User: The target is a bacterial variant SH3 domain protein: MKTWKAITSHTTAYKNPIQLSKGEIVKLGNLAPEENWKDWIWAENDNQLGGWVPVQIIENLEDGKQALILENYSAKELDITKDELVIKIKSLNGWSWVRKISNNDEGWLPDEVLEIDINI

The starting binder is a nanobody: QLQLVESGGGLVQAGGSMRLSCAASGSISGYPMGWHRQAPGKQRELVAAIHGDYTNYDDSVKGRFTISRDNTKNTVYLQMNSLKVEDTAVYYCARLWGPSFTYEYWGQGTQVTVSS

Here is the predicted structure of the unmutated complex.
Amino acid sequence: MKTWKAITSHTTAYKNPIQLSKGEIVKLGNLAPEENWKDWIWAENDNQLGGWVPVQIIENLEDGKQALILENYSAKELDITKDELVIKIKSLNGWSWVRKISNNDEGWLPDEVLEIDINI
Amino acid sequence: QLQLVESGGGLVQAGGSMRLSCAASGSISGYPMGWHRQAPGKQRELVAAIHGDYTNYDDSVKGRFTISRDNTKNTVYLQMNSLKVEDTAVYYCARLWGPSFTYEYWGQGTQVTVSS
Repeated sequence: MKTWKAITSHTTAYKNPIQLSKGEIVKLGNLAPEENWKDWIWAENDNQLGGWVPVQIIENLEDGKQALILENYSAKELDITKDELVIKIKSLNGWSWVRKISNNDEGWLPDEVLEIDINI
Repeated sequence: QLQLVESGGGLVQAGGSMRLSCAASGSISGYPMGWHRQAPGKQRELVAAIHGDYTNYDDSVKGRFTISRDNTKNTVYLQMNSLKVEDTAVYYCARLWGPSFTYEYWGQGTQVTVSS
């Protein structure tokens, strides 16, 4: 099991990350405009919340405007400060869902804020 | 890299209106954009976000503030009506990214001061 270290801080200012359940139907928007953000697609739930969702967890419906959510998903991003340690749980499309070792808090971080910790 | 410059702040009496502008040095088309504010001694908070037809507002400003954008001018606006003393803060424009709209592109901010 590899440990990763934050090489810079990451701080979220958004209070209401979108939460999606397996089997939920969402409204789709466009793919992200940057090449390094590829494979994220805009989705909106029935509560007027929007967020980016990995394309791997959706199945487009025939109307081309909606999708079925294939697994539970949270858009929560993790607050972290430089030198904090995490475990990567999964990685998708340039982001990793991680767990802080210090308090078990979880969320997404961009891969560029992490480096593998080889000082074990 | 992308630079964002806020303008339009100043002193206004409670109940008044003010419009903030955010000029981007490059294209913001296709990106979620947001206005944040930071009052003295408080953490920076998202006030409004816009992406295409999607808008989202903090409950404290719903019905009073309107975010809009003009992609041909690479500019985002915040129309603030019915201003209250508690709206006093430095207002920052940001390009939002990440699953829940957190990102590091910020301007230097513009001060809004609401007097009673």

Where does it sit?

Model: It covers a surface rich in aromatic residues, including target Y14, W37, W40, W42, W52, W95 and W108, with charged K15, E34 and E77 among them. All three binder CDR loops take part, along with some framework. Numbering is sequential along each chain and follows no antibody scheme. Every structure and binding outcome here is a computed prediction, not a measurement.

User: The first candidate changes Y to S at position 54, in CDR2. The tyrosine lies against target W42, E44, L49 and G50 and hydrogen-bonds to the G50 backbone. What happens?

Model: It is inferior by the score, so the starting design remains the running best. Serine touches target W42 and hydrogen-bonds to E44 but loses L49 and G50. Binder Y103 gains contacts with target W95, P110 and E112, apparently too little to make up for the missing ring.

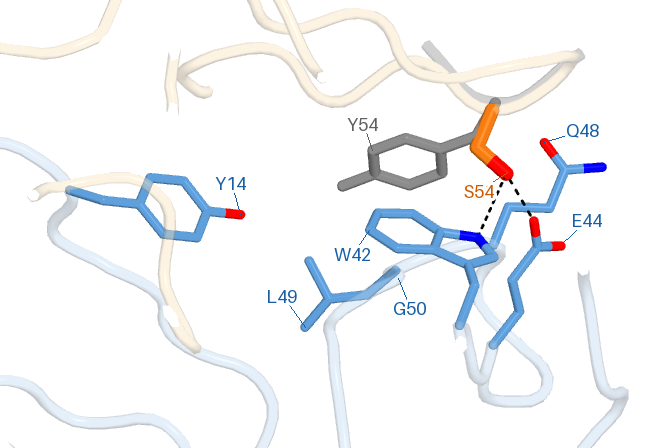
Y to S at position 54, with the old side chain gray, the new one orange, and target residues including W42, E44 and L49 blue. Throughout, dashed lines are the polar contacts of just the one model drawn; the text goes by what most predictions agree on, which may be fewer bonds.

User: What about F to E at position 101, in CDR3, where the ring rests on target Y14 and W42?

Model: The calculation strongly disfavors it and finds no reliable placement for the binder. Putting a charge between aromatic side chains probably costs both packing and hydration.

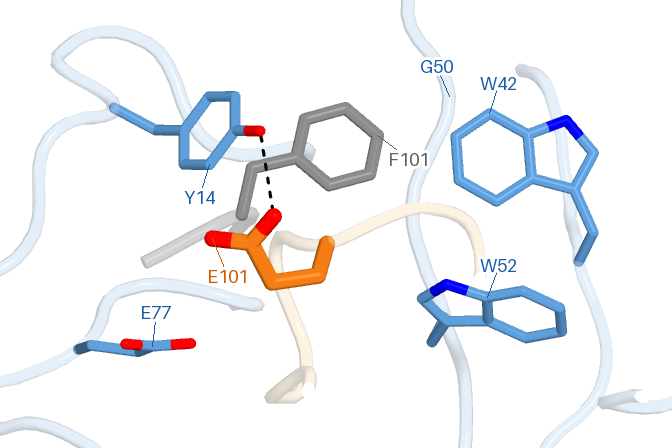
F to E at position 101, near target Y14, W42 and W52.

User: Binder R95, in CDR3, forms a salt bridge with target E34. How does R to L at position 95 fare?

Model: It underperforms the running best in silico. Its docking is uncertain, but leucine cannot pair with glutamate, so the missing salt bridge is a plausible cause.

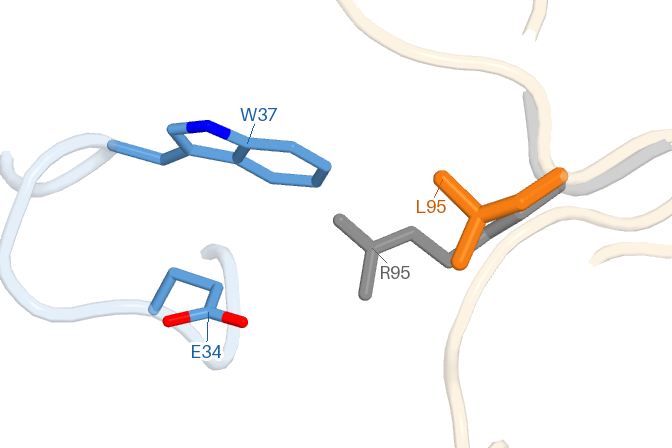
R to L at position 95, overlaid on the earlier pose beside target E34 and W37.

User: And T to S at position 102, a CDR3 residue touching target H10?

Model: This is favored by the calculation and becomes the running best. Serine hydrogen-bonds to target H10 and E77 and touches T12, while the backbones of binder S100 and F101 gain hydrogen bonds to target T12 and E77, respectively. Dropping the methyl group may let the loop settle closer to this polar patch.

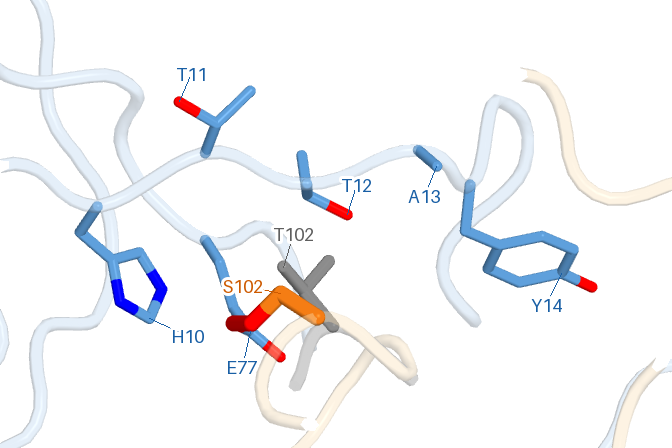
T to S at position 102, near target H10, T12 and E77.

User: With S102 kept, what does P to L at position 32 do? This CDR1 proline contacts target W52.

Model: The result is about level by the score, and the change is not kept. Leucine meets target W42 instead. Binder S100 trades target P17 for T12, and binder W97 loses target W95, so contacts seem to shift without net gain.

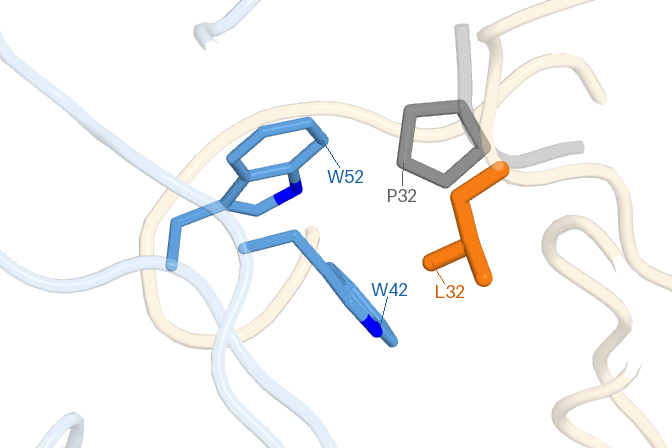
P to L at position 32, beside target W42 and W52.

User: How about Y to W at position 54, replacing the tyrosine that spans target W42, E44, L49 and G50?

Model: It is predicted to boost binding greatly, and W54 joins S102 in the running best. Tryptophan covers the same residues and hydrogen-bonds to the backbone of target Q48 rather than G50. Binder P32 gains target W42, binder W97 exchanges target W95 for A32 and W52, and binder S100 loses target P17. The broader ring probably covers this patch more fully, which fits the setback with serine.

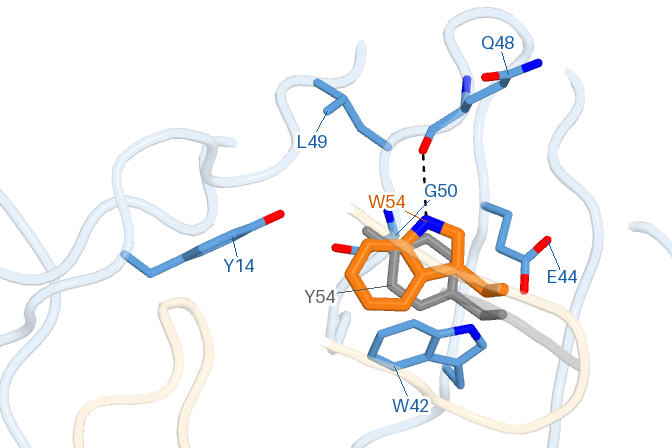
Y to W at position 54, near target W42, E44, Q48 and L49.

User: Binder H51, in CDR2, leans on target W42. What comes of H to W at position 51?

Model: That candidate is inferior by the score. The new ring reaches target W42 and W52, but binder P32 loses target W42 and binder W54 loses target L49. The extra bulk may displace its neighbors.

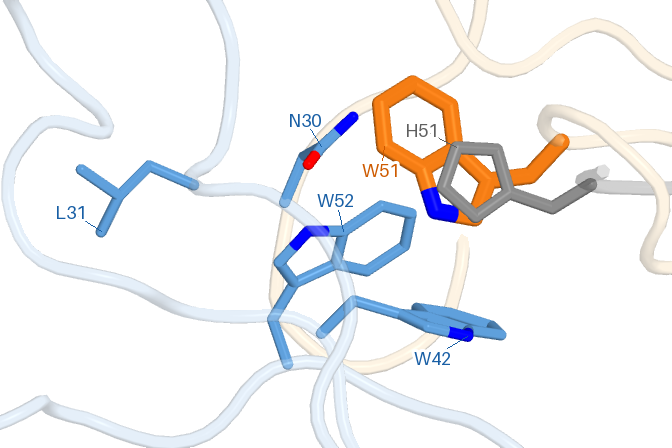
H to W at position 51, beside target W42 and W52.

User: Consider F to N at position 101. The phenylalanine contacts target Y14 and W42, and its backbone hydrogen-bonds to E77.

Model: It underperforms badly in silico. Asparagine only grazes target Y14 and E77, the hydrogen bonds of binder S100 rearrange, and binder S102 loses packing against target H10. Since neutral and charged polar replacements both fare poorly, the hydrophobic ring is probably what matters.

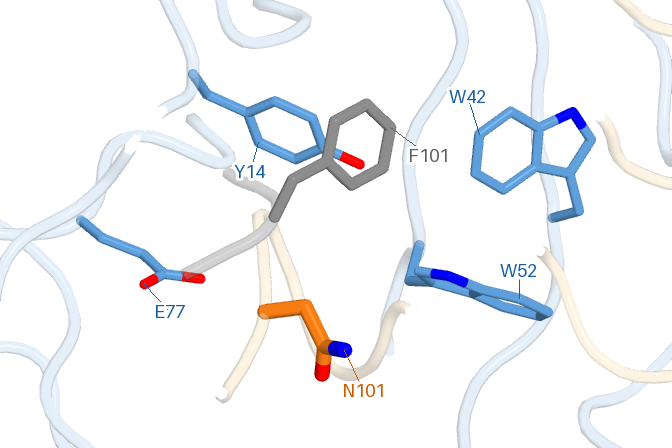
F to N at position 101, near target Y14, W42 and E77.

User: What if W to D at position 54 comes with S to Y at position 100? Binder W54 covers the patch around target W42, while S100, in CDR3, hydrogen-bonds with target T12, A75 and E77.

Model: The pair is heavily disfavored by the calculation, and no dependable bound arrangement emerges. Aspartate may be repelled by target E44 and tyrosine may crowd the loop, but their effects cannot be separated.

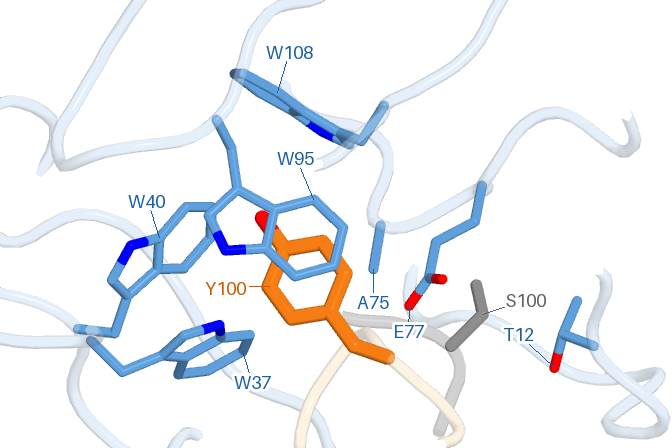
S to Y at position 100, overlaid on the earlier pose near target T12, A75 and E77.

User: Binder G98, in CDR3, only brushes target W52, E77 and W95. What about G to Y at position 98?

Model: It is predicted to diminish binding sharply. Tyrosine reaches target W37, but binder P99 loses target A75 and E77, and binder E45 loses its salt bridge to target K15. Glycine's small size or flexibility may be what lets the loop seat.

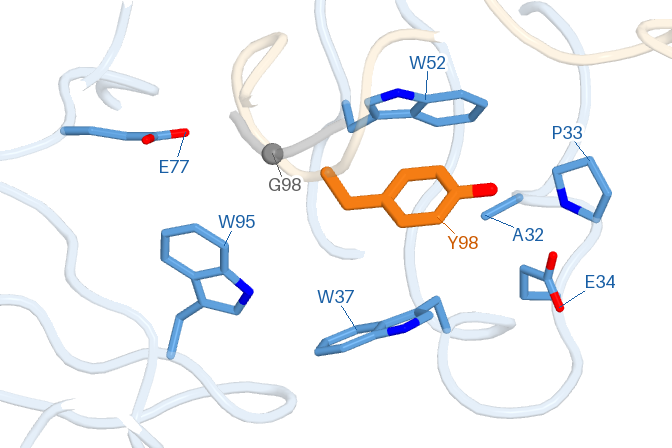
G to Y at position 98, near target W37, W52 and E77.

User: Another candidate combines P to F at position 32 with W to Y at position 54. The proline touches target W42 and W52; the tryptophan contacts W42, E44 and Q48 through G50. How does it compare?

Model: It is far inferior by the score, with no trustworthy pose to inspect. Undoing the earlier gain at position 54 likely contributes, while the phenylalanine's share is unknown.

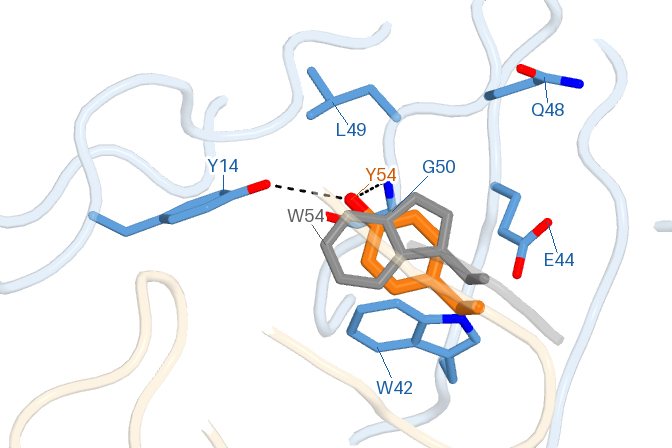
W to Y at position 54, near target W42, Q48 and G50.

User: And P to M at position 99? This CDR3 proline nestles among target W40, A75, E77, W95 and W108.

Model: The calculation rates it about the same, so proline stays. Methionine keeps those contacts and adds target W37, Y73 and a backbone hydrogen bond to E77. However, binder E45 loses its salt bridge and binder F101 its hydrogen bond to target E77. The pocket seems to accept either nonpolar side chain.

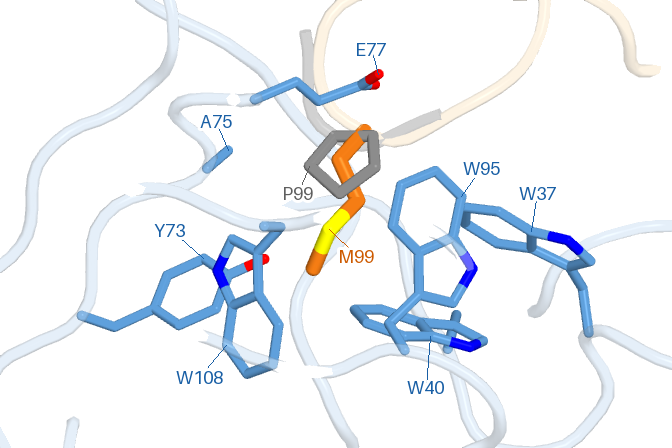
P to M at position 99, among target W40, Y73, W95 and W108.

User: What about W to F at position 97 with G to S at position 98? In CDR3, the tryptophan meets target A32, W37 and W52, and the glycine skims W52, E77 and W95.

Model: Together they underperform by a wide margin in silico. Phenylalanine retains only target W37. The new serine touches target W95 and hydrogen-bonds to E77, with which binder S100 also gains a bond. Losing glycine may again be costly, though this pair cannot establish that.

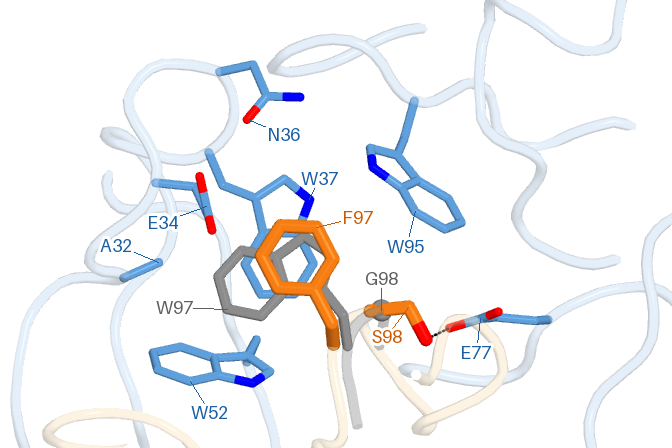
W to F at position 97 and G to S at position 98, near target W37, E77 and W95.

User: Suppose W to N at position 97 accompanies S to N at position 100. The tryptophan lies against target A32, W37 and W52, and the serine bonds with T12, A75 and E77.

Model: A large drop in binding is predicted. Binder N97 scarcely reaches target W37. Binder N100 hydrogen-bonds with target T12, Y14 and E77 and touches P17, while binder S102 loses packing against target H10. Lost aromatic contact may outweigh the new polar bonds, but neither change is isolated.

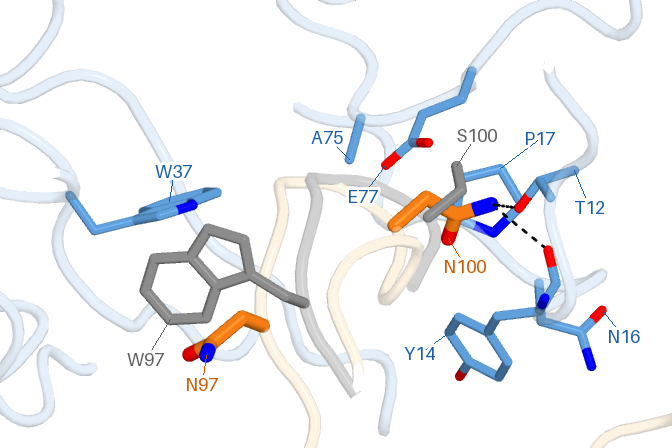
W to N at position 97 and S to N at position 100, near target T12, Y14 and W37.

User: Binder Y31, in CDR1, touches target P33 and E34 and hydrogen-bonds to the latter. What does Y to T at position 31 do?

Model: Predicted binding is essentially unchanged, and the running best stands. Threonine keeps only target P33, suggesting that this position's bond to E34 adds little.

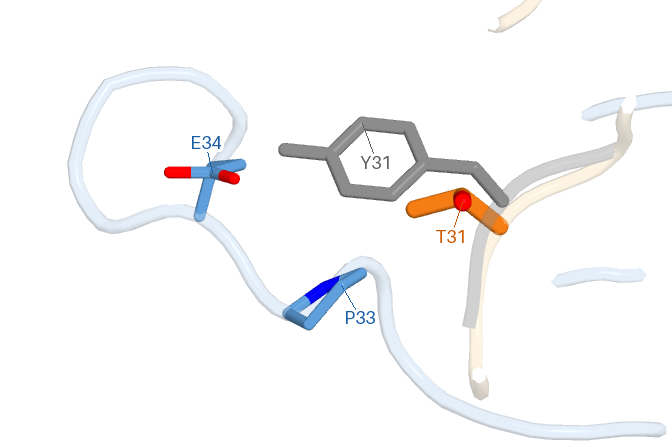
Y to T at position 31, beside target P33 and E34.

User: How does G to H at position 98 fare, given glycine's faint contact with target W52, E77 and W95?

Model: It is strongly disfavored by the calculation, which cannot place the binder with confidence. As with tyrosine, the loop probably cannot accommodate the side chain.

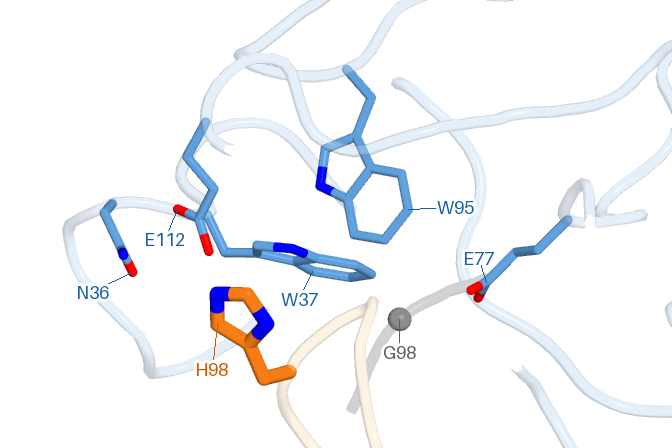
G to H at position 98, overlaid on the earlier pose near target W37, E77 and W95.

User: What of Y to L at position 103? This CDR3 tyrosine rests on target W95 and P110 and hydrogen-bonds to E112.

Model: It roughly ties the running best in silico and is not carried forward. Leucine contacts target W37 and W95, and that nonpolar packing may offset the lost hydrogen bond.

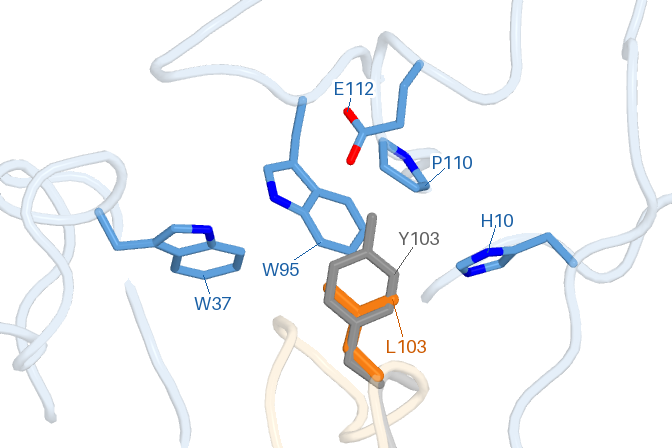
Y to L at position 103, near target W37, W95, P110 and E112.

User: And P to L at position 32 with W to F at position 97? The proline contacts target W42 and W52, and the tryptophan A32, W37 and W52.

Model: This pair is superior by the score and becomes the running best. Leucine keeps target W42 and W52, and phenylalanine lies against E34 and W37. Binder F101 gains target G51 and W52, although binder E45 loses its salt bridge and binder S102 its packing against target H10. The side chains may fit together better around target W52. Leucine alone is neutral in an earlier design and F97 never appears alone, so neither earns sole credit.

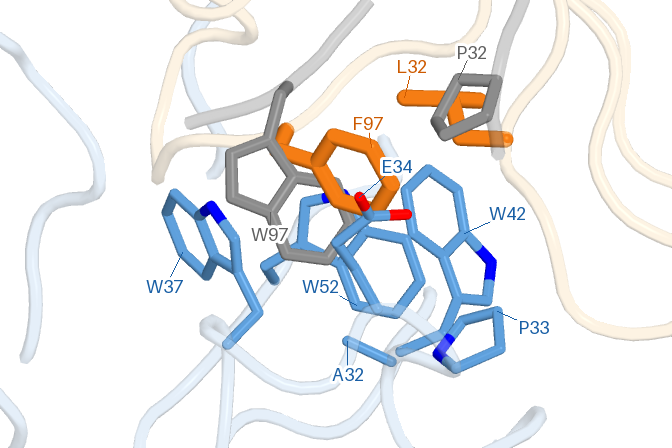
P to L at position 32 and W to F at position 97, near target W37, W42 and W52.

User: Which design comes out best overall?

Model: It is this one: QLQLVESGGGLVQAGGSMRLSCAASGSISGYLMGWHRQAPGKQRELVAAIHGDWTNYDDSVKGRFTISRDNTKNTVYLQMNSLKVEDTAVYYCARLFGPSFSYEYWGQGTQVTVSS

It carries P to L at position 32, Y to W at position 54, W to F at position 97 and T to S at position 102. It far outperforms the starting design in silico, and its interface is predicted with confidence.

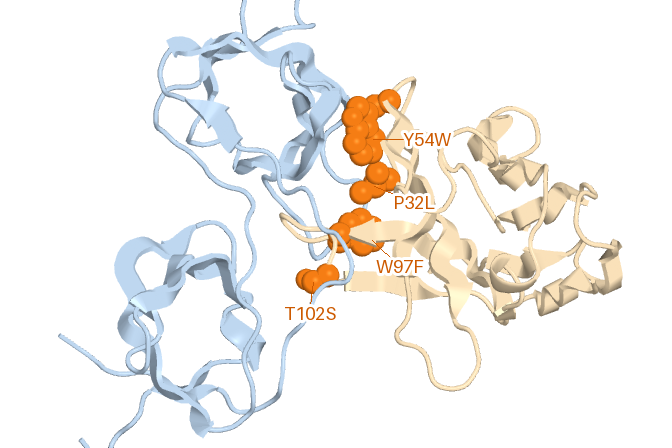
The final complex, with the target pale blue, the binder pale orange, and side chains that differ from the start as orange spheres.

User: What does this target want from a binder?

Model: The predictions favor aromatic side chains against its exposed rings: binder W54 on target W42 and its neighbors, binder F101 against target Y14, W42 and W52, and probably a ring at position 97 beside target W37, best as phenylalanine paired with binder L32. On the polar side, they favor small serines at binder positions 100 and 102, bonding around target H10, T12 and E77, and binder R95 opposite target E34. Binder position 99 accepts proline or methionine, while 31 and 103 tolerate the smaller replacements tried.

The predictions argue against polar residues at binder position 101, a small side chain at 54, extra bulk at 51, removing the charge at 95, and replacing glycine at 98, even though that glycine hardly contacts the target.